Q: What surface does this 81-residue minibinder cover on its target, a PAAR domain-containing protein from Burkholderiaceae?

Target: MMQDRKTKKIYVAAFEGAKTANGGEVVKGSGNQSYDGRPIVRVGDVATCQDGSTAVIMAGAGKACESAGVPVALIGSPLSNGDTIVFSPVTALEFHESADKSILGLLDPAYYSVRA

Starting binder: QELSEDEFKNEMTNEMIELNQKLAKALEKKNPSKEEKAMVKMMLKMFLKKEKKYAKKFPKLSKFWENFAKVFEEEIKKLDQ

Computed backbone of the complex, before any changes:
Amino acid sequence: MMQDRKTKKIYVAAFEGAKTANGGEVVKGSGNQSYDGRPIVRVGDVATCQDGSTAVIMAGAGKACESAGVPVALIGSPLSNGDTIVFSPVTALEFHESADKSILGLLDPAYYSVRA
Amino acid sequence: QELSEDEFKNEMTNEMIELNQKLAKALEKKNPSKEEKAMVKMMLKMFLKKEKKYAKKFPKLSKFWENFAKVFEEEIKKLDQ
């Protein structure tokens, strides 16, 4: 049984076209999986802000989901400028965290080092 | 009884994900039903009602969720196009 008695935590991978809280967009996903022609987004990908500046995705799914050895980004992933991914146009890839299983590196910027 | 900060974060995060899942499915259809459009709009309204309930207690968290709601309002407008 993998159910959390209080609330089942659901995590959803972000795909190309994802939107950020400050109105940015992840224009290009770098992952090796695609759904509906949209590559999956990974830690290290960039969001393009409305002012033309960029921010880097700093954390994602950790060990739970990787694309070519790099953690995938999630709805909820933090960006280098303090922004957050809040919307993905594809929600086909989800995973659940239960009370008896924790996910190593989940939303942890220290889990995977992003290079400038 | 009122939610703790962690409980508030957890519930709002789960609701954000569920709203995104419903909205993304509706947007991928050529002709989403009237019921699907109403459901997504209602989910956002209920989300904002909960956020407003805790706005004074957790002002920084509530601001984040208000920004999130603005992004979703823009995406919901696409259902009428």
């Amino acid at each position: 049984m993998m159910q959390d008695r209080k609330t089942k935590k659901i995590y959803v991978a972000a795909f190309e076209g994802a939107k950020t809280a400050n109105g940015g967009e992840v224009v290009k996903g770098s992952g090796n999986q695609s759904y509906d022609g949209r590559p999956i987004v990974r830690v290290g990908d960039v969001a393009t802000c409305q002012d033309g500046s960029t921010a880097v995705i700093m954390a994602g799914a950790g060990k739970a989901c990787e694309s070519a050895g790099v953690p995938v980004a999630l709805i909820g992933s933090p960006l280098s400028n303090g922004d957050t991914i809040v919307f993905s146009p594809v929600t086909a890839l989800e995973f659940h965290e239960s009370a008896d299983k924790s996910i190593l590196g989940l939303l942890d910027p220290a889990y995977y080092s992003v290079r400038a | 009884q009122e939610l703790s900060e962690d409980e508030f974060k957890n519930e709002m995060t789960n609701e954000m994900i569920e709203l995104n899942q419903k909205l993304a499915k509706a947007l991928e259809k050529k002709n989403p039903s009237k019921e699907e459009k109403a459901m997504v709009k209602m989910m956002l309204k209920m989300f904002l009602k909960k956020e407003k309930k805790y706005a004074k207690k957790f002002p920084k968290l509530s601001k984040f969720w208000e920004n999130f709601a603005k992004v979703f309002e823009e995406e919901i407008k696409k259902l009428d196009q």

A: It covers a largely hydrophobic patch of strands and loops. From binder helix 1, Met16, Ile17, Asn20 and Leu23 lie across the target's Ile10, Val12, Ile75, Val86 and Phe87. Helix 3 meets the same Val86 and Phe87 through Phe64, Phe68, Val71, Phe72 and Glu75. All structures and binding outcomes here are predicted, not measured.

Q: Each step edits the best design so far. Does I17M compromise binding?

A: Yes, predicted binding is severely compromised. Binder Ile17 rests against the target's Ile10 and Val12, and with methionine no reliable complex emerges. A flexible, unbranched chain may fit those strand residues less snugly.

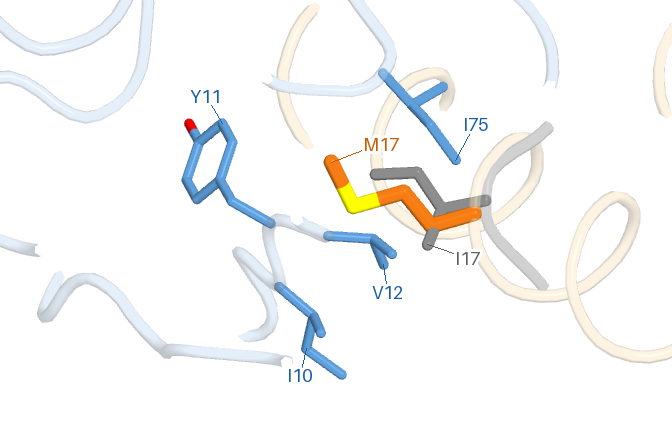
I17M near target Ile10, Val12 and Ile75, with the old side chain gray, the new one orange and target residues blue. The close-ups each come from a single predicted structure, whose polar contacts are dashed; the text goes by what most predictions agree on, which may be fewer bonds.

Q: Is I17Y with N20M better, worse or a tie?

A: Far worse in the prediction, with no dependable placement. Tyrosine adds bulk beside the target's Ile10 and Val12, while methionine cannot reproduce binder Asn20's hydrogen bond to the target's Ser88 backbone. Either could be responsible.

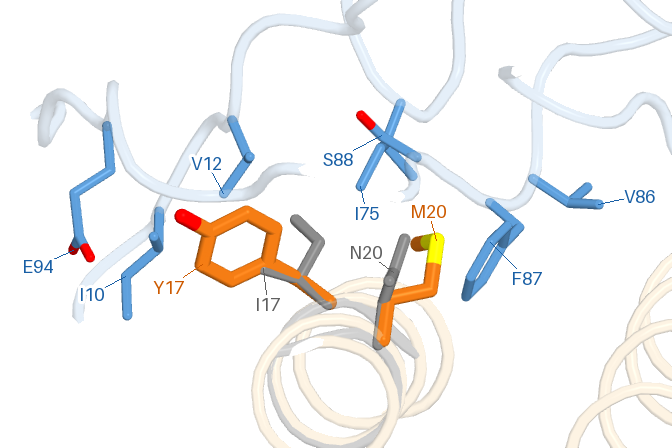
I17Y and N20M laid onto the earlier pose, near target Ile10, Val12, Phe87 and Ser88.

Q: Does N10D sacrifice binding strength?

A: No, predicted strength improves, and the edit is kept. On binder helix 1, Asn10 only grazes the target's Lys9, whereas aspartate settles against it and forms a salt bridge. Adding a complementary charge without adding bulk may help, though that does not make the charge essential.

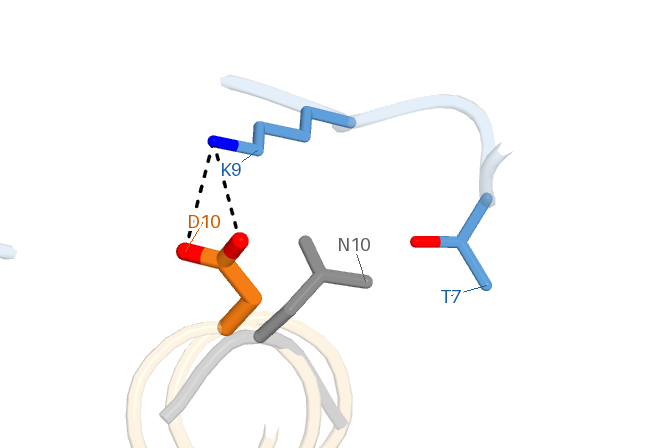
N10D beside target Thr7 and Lys9.

Q: Summarise what N20T does to binding.

A: Predicted binding is greatly reduced, and the binder's position becomes uncertain. Its Asn20 touches the target's Ile75 and Phe87 while hydrogen-bonding to the Ser88 backbone. Threonine is also polar, but probably too short to make that bond.

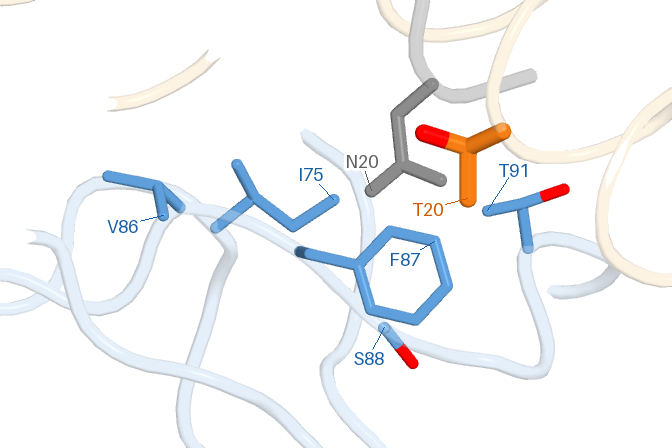
N20T near target Ile75, Phe87 and Ser88.

Q: Could you say whether Q21H is favourable?

A: It is predicted to be unfavourable. Gln21, on binder helix 1, lies against the target's Val12 and Thr91 and hydrogen-bonds to Glu94. Histidine makes only a hydrogen bond to Thr91, so losing the link to the acidic Glu94 is a plausible cost.

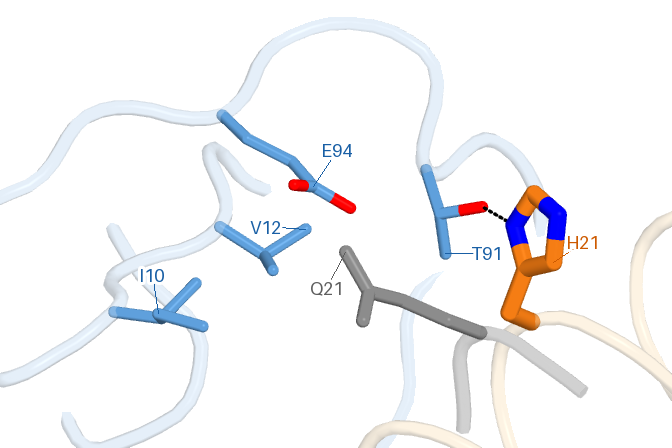
Q21H near target Val12, Thr91 and Glu94.

Q: Tell me if F64Q with V71W compromises binding.

A: Yes, heavily, according to the prediction, which finds no convincing arrangement. Binder Phe64 covers the target's Thr84 and Val86, and binder Val71 meets its Ala21 and Val86. Glutamine gives up hydrophobic surface and tryptophan may crowd the site, but their effects cannot be separated.

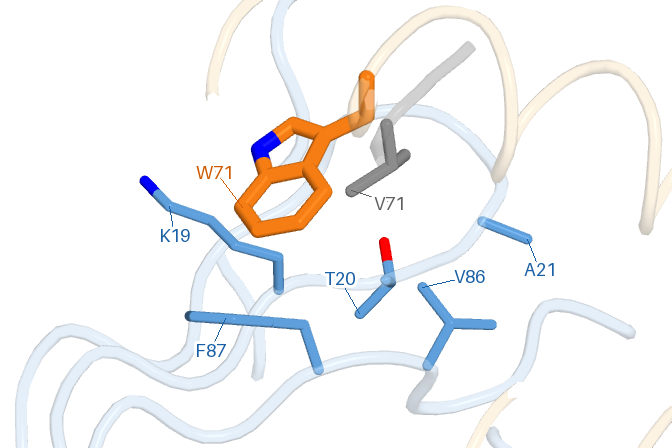
V71W near target Lys19, Ala21, Val86 and Phe87.

Q: Tag F72H with E75R as better, worse or a tie.

A: Worse by a wide predicted margin. Binder Phe72 and Glu75 both lean on the target's Phe87, and the variant has no trustworthy fit. A more polar ring, a reversed charge or both might upset this part of helix 3.

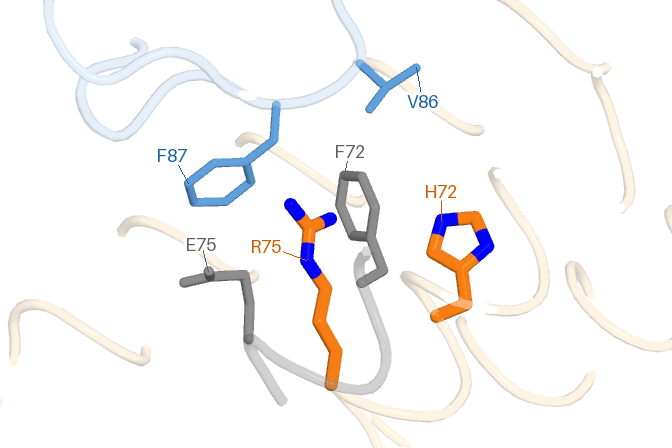
F72H and E75R laid onto the earlier pose, beside target Val86 and Phe87.

Q: Do D10L and A24R together sacrifice strength?

A: Yes, much of the predicted strength goes, along with any clear docking. Leucine cannot keep the salt bridge to the target's Lys9. Binder Ala24 just brushes the target's Ser88, Pro89 and Thr91, where arginine may lack room, though this step isolates neither edit.

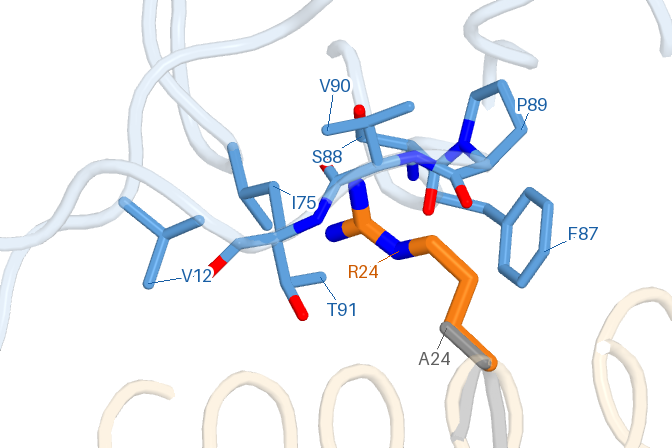
A24R laid onto the earlier pose, near target Ser88, Pro89 and Thr91.

Q: What is the consequence of D10V alone?

A: Predicted binding is about the same, so binder Asp10 stays. Valine loses the salt bridge to the target's Lys9 and makes no consistent contact in its place. The bridge therefore looks dispensable, and the contacts do not explain how valine keeps pace.

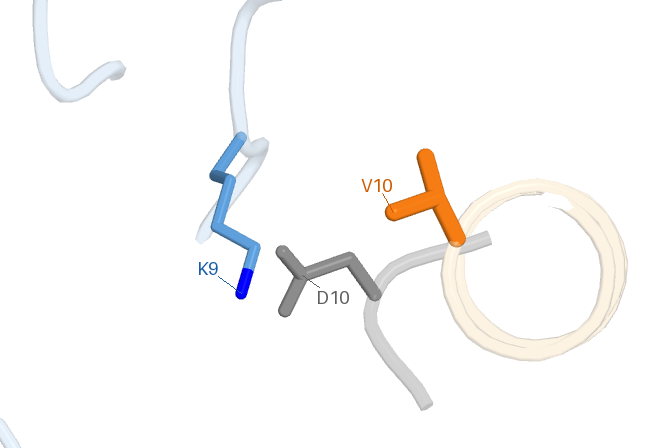
D10V beside target Lys9.

Q: Is Q21W with L23V a favourable change?

A: No, it is computed to be highly unfavourable, leaving the complex unresolved. Tryptophan replaces the binder glutamine that bonds to the target's Glu94, and valine shortens the side chain reaching the target's Phe87. The loss could come from either site.

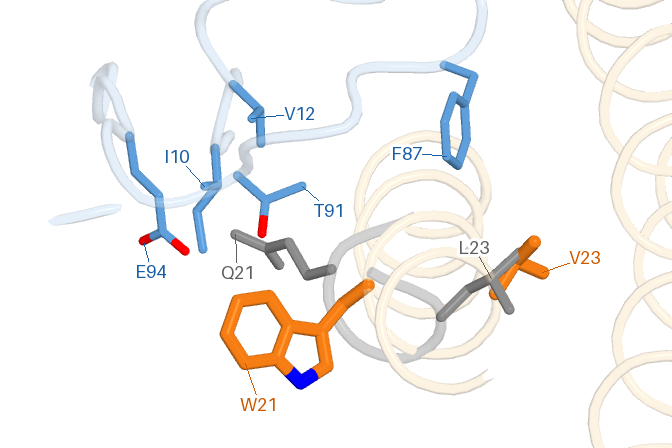
Q21W and L23V near target Val12, Phe87, Thr91 and Glu94.

Q: Does Q21K compromise binding?

A: It doesn't; predicted binding strengthens, and Q21K joins N10D in the best design so far. Lysine gives up glutamine's contact with the target's Val12, stays against Thr91 and turns the hydrogen bond with Glu94 into a salt bridge. A long, positive side chain seems well suited to that acidic partner.

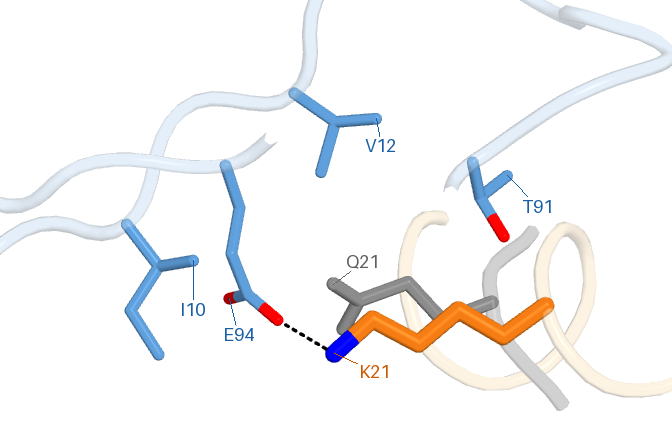
Q21K near target Val12, Thr91 and Glu94.

Q: Better, worse or a tie for E75Y?

A: Much worse, as modelled, with no settled binding position. In the best design so far, binder Glu75 touches the target's Phe87 and forms a salt bridge with its Lys19. Tyrosine removes the charge and adds a large ring, either of which could disrupt that arrangement.

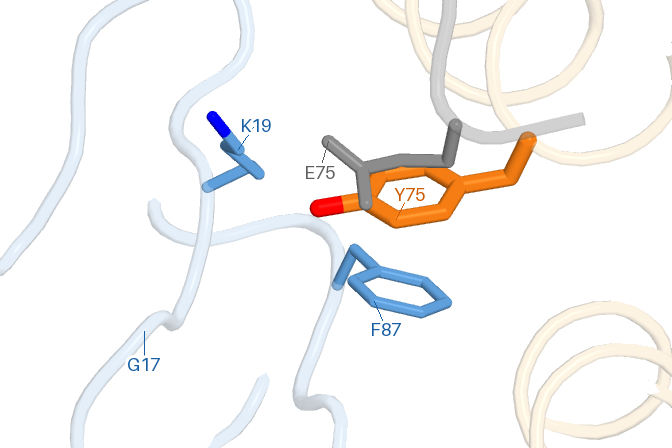
E75Y near target Lys19 and Phe87.

Q: Is any strength sacrificed with D10G?

A: Yes, predicted strength falls steeply, and no credible complex remains. Binder Asp10 only skims the target's Lys9 in the best design so far, so lost contact explains little. Glycine's flexibility may instead destabilise helix 1, which would fit valine being tolerated.

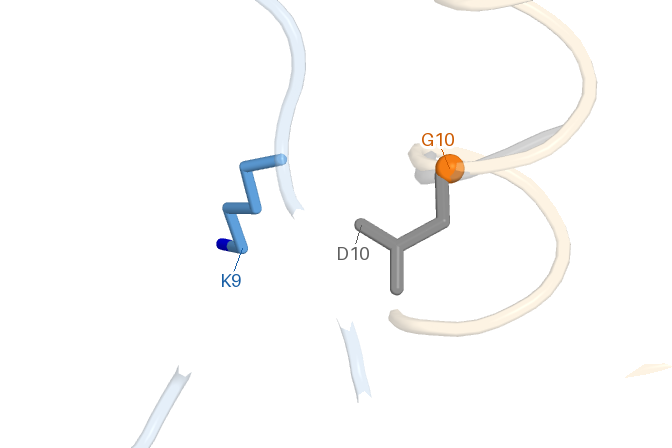
D10G laid onto the earlier pose, beside target Lys9.

Q: Summarise the effect of F72D.

A: Sharply reduced binding is predicted, without a reliable placement. Binder Phe72 sits against the target's Phe87, and aspartate puts a small, charged group beside that nonpolar ring. Together with the earlier variant containing F72H, this suggests a preference for a hydrophobic side chain.

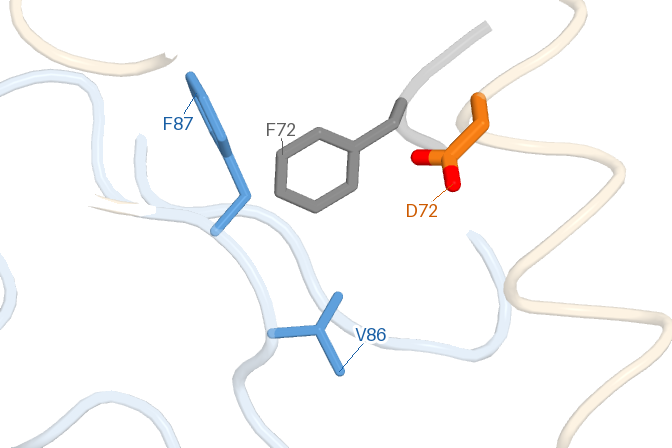
F72D laid onto the earlier pose, beside target Val86 and Phe87.

Q: Would you call V71F favourable?

A: No, it is modelled as unfavourable. Binder Val71 touches the target's Lys19, Ala21 and Val86; phenylalanine trades Ala21 for Phe87. Binder Ala24 and Leu27 gain contact with that Phe87, but binder Phe72 and Glu75 lose it, and Glu75's salt bridge breaks. The larger ring appears to rearrange its neighbours at a net cost.

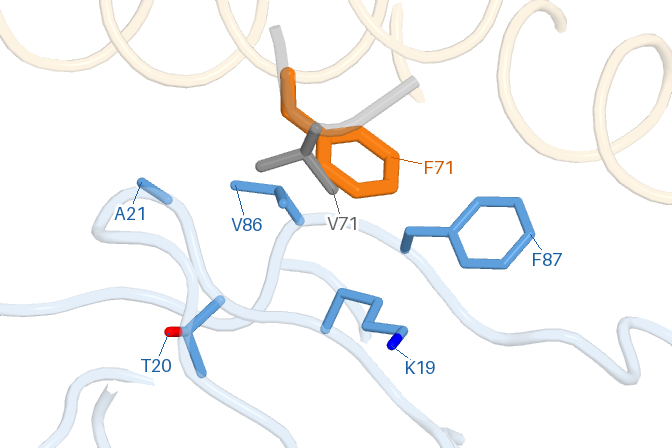
V71F near target Lys19, Ala21, Val86 and Phe87.

Q: Tell me whether K21A with E28N compromises binding.

A: Yes, predicted binding drops drastically, and the docking is uncertain. Asparagine removes binder Glu28's negative charge from beside the target's Asp36, which should ease repulsion. Alanine forfeits the target's Thr91 and Glu94 as partners, making it the likelier cause, though neither edit is tested alone.

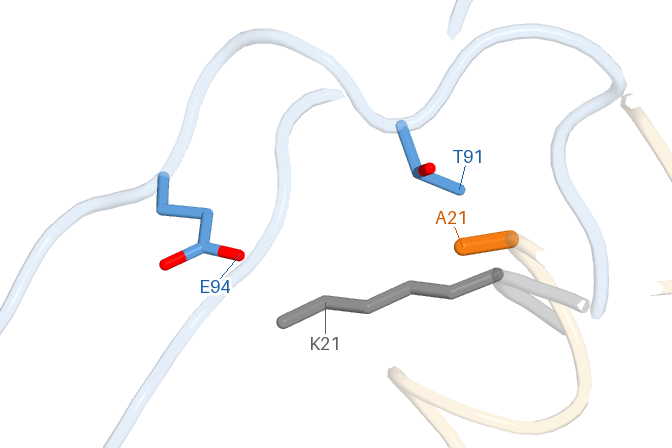
K21A beside target Thr91 and Glu94.

Q: How would you tag L23E: better, worse or tie?

A: Far worse by prediction, with no well-defined complex. Leu23, on binder helix 1, helps cover the target's Phe87. Glutamate there would probably have to shed water without gaining an opposite charge to pair with.

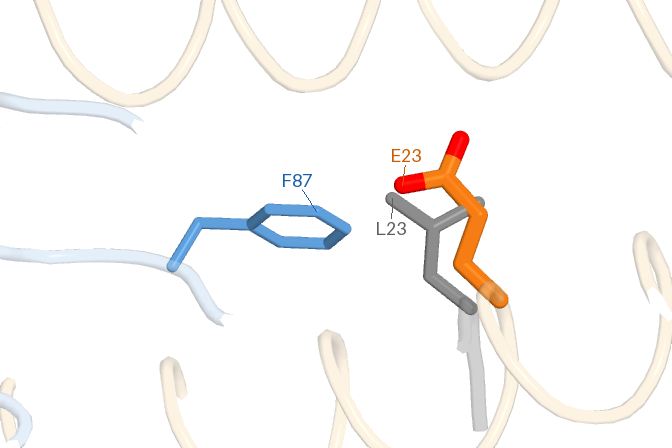
L23E beside target Phe87.

Q: Does N20F sacrifice binding strength?

A: Yes, the expected loss is large, and the binder finds no definite position. Phenylalanine offers hydrophobic surface to the target's Ile75 and Phe87, but its ring cannot replace the hydrogen bond to the Ser88 backbone. As with threonine and the variant containing methionine, asparagine's size and amide seem hard to replace.

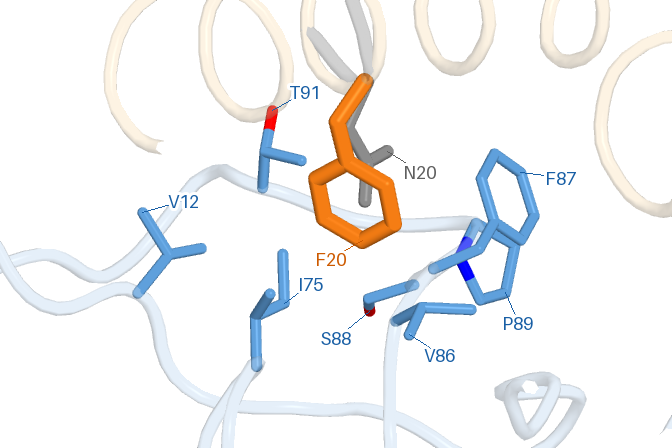
N20F laid onto the earlier pose, near target Ile75, Phe87 and Ser88.

Q: Summarise the consequence of E28R with F68V.

A: Predicted binding is greatly enhanced, and both edits are kept. On binder helix 1, Glu28 sits near the target's similarly charged Asp36, whereas arginine forms a salt bridge with it. On helix 3, valine retains phenylalanine's contact with the target's Val86. Turning repulsion into attraction is a plausible explanation, but the gain belongs to the pair.

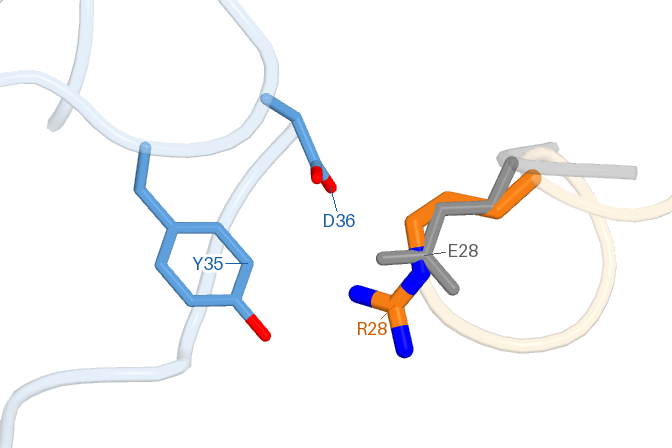
E28R beside target Tyr35 and Asp36.

Q: Which design is best overall?

A: The one carrying N10D, Q21K, E28R and F68V. It is predicted to bind far better than the start, with a confidently modelled interface.

Its sequence: QELSEDEFKDEMTNEMIELNKKLAKALRKKNPSKEEKAMVKMMLKMFLKKEKKYAKKFPKLSKFWENVAKVFEEEIKKLDQ

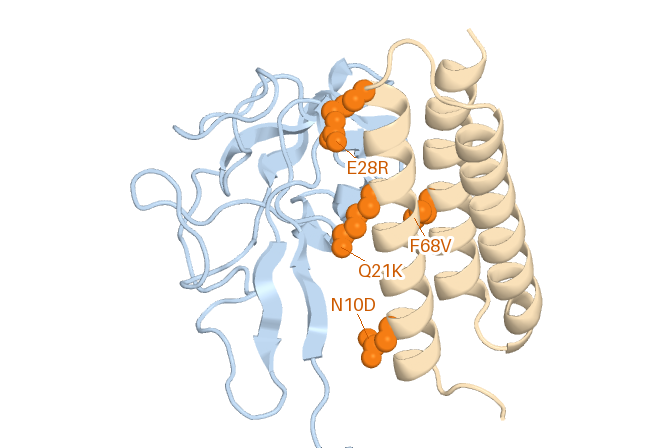
The final complex, with the target pale blue, the binder pale orange and the side chains changed by N10D, Q21K, E28R and F68V as orange spheres.

Q: What does this target want from a binder?

A: The predictions favour close hydrophobic cover over the target's Val86 and Phe87. Binder Met16, Phe64, Val68 and Val71 surround the valine, while Leu23 and Phe72 meet the phenylalanine. Within that patch, binder position 20 does best as asparagine, bonded to the target's Ser88 backbone. Isoleucine is preferred to methionine at binder position 17 in the starting design, although it is not among the final contacts.

Around this centre, the predictions favour complementary charges: binder Lys21 with target Glu94, binder Glu75 with target Lys19, and binder Arg28 with target Asp36, the last seen only alongside F68V. Binder Asp10 pairs with target Lys9, but valine serves about as well there.

On the binder, they argue against acidic side chains at 23 and 72, bulky rings at 20, 71 and 75, glycine at 10, and replacements at 21 that lose the link to the target's Glu94.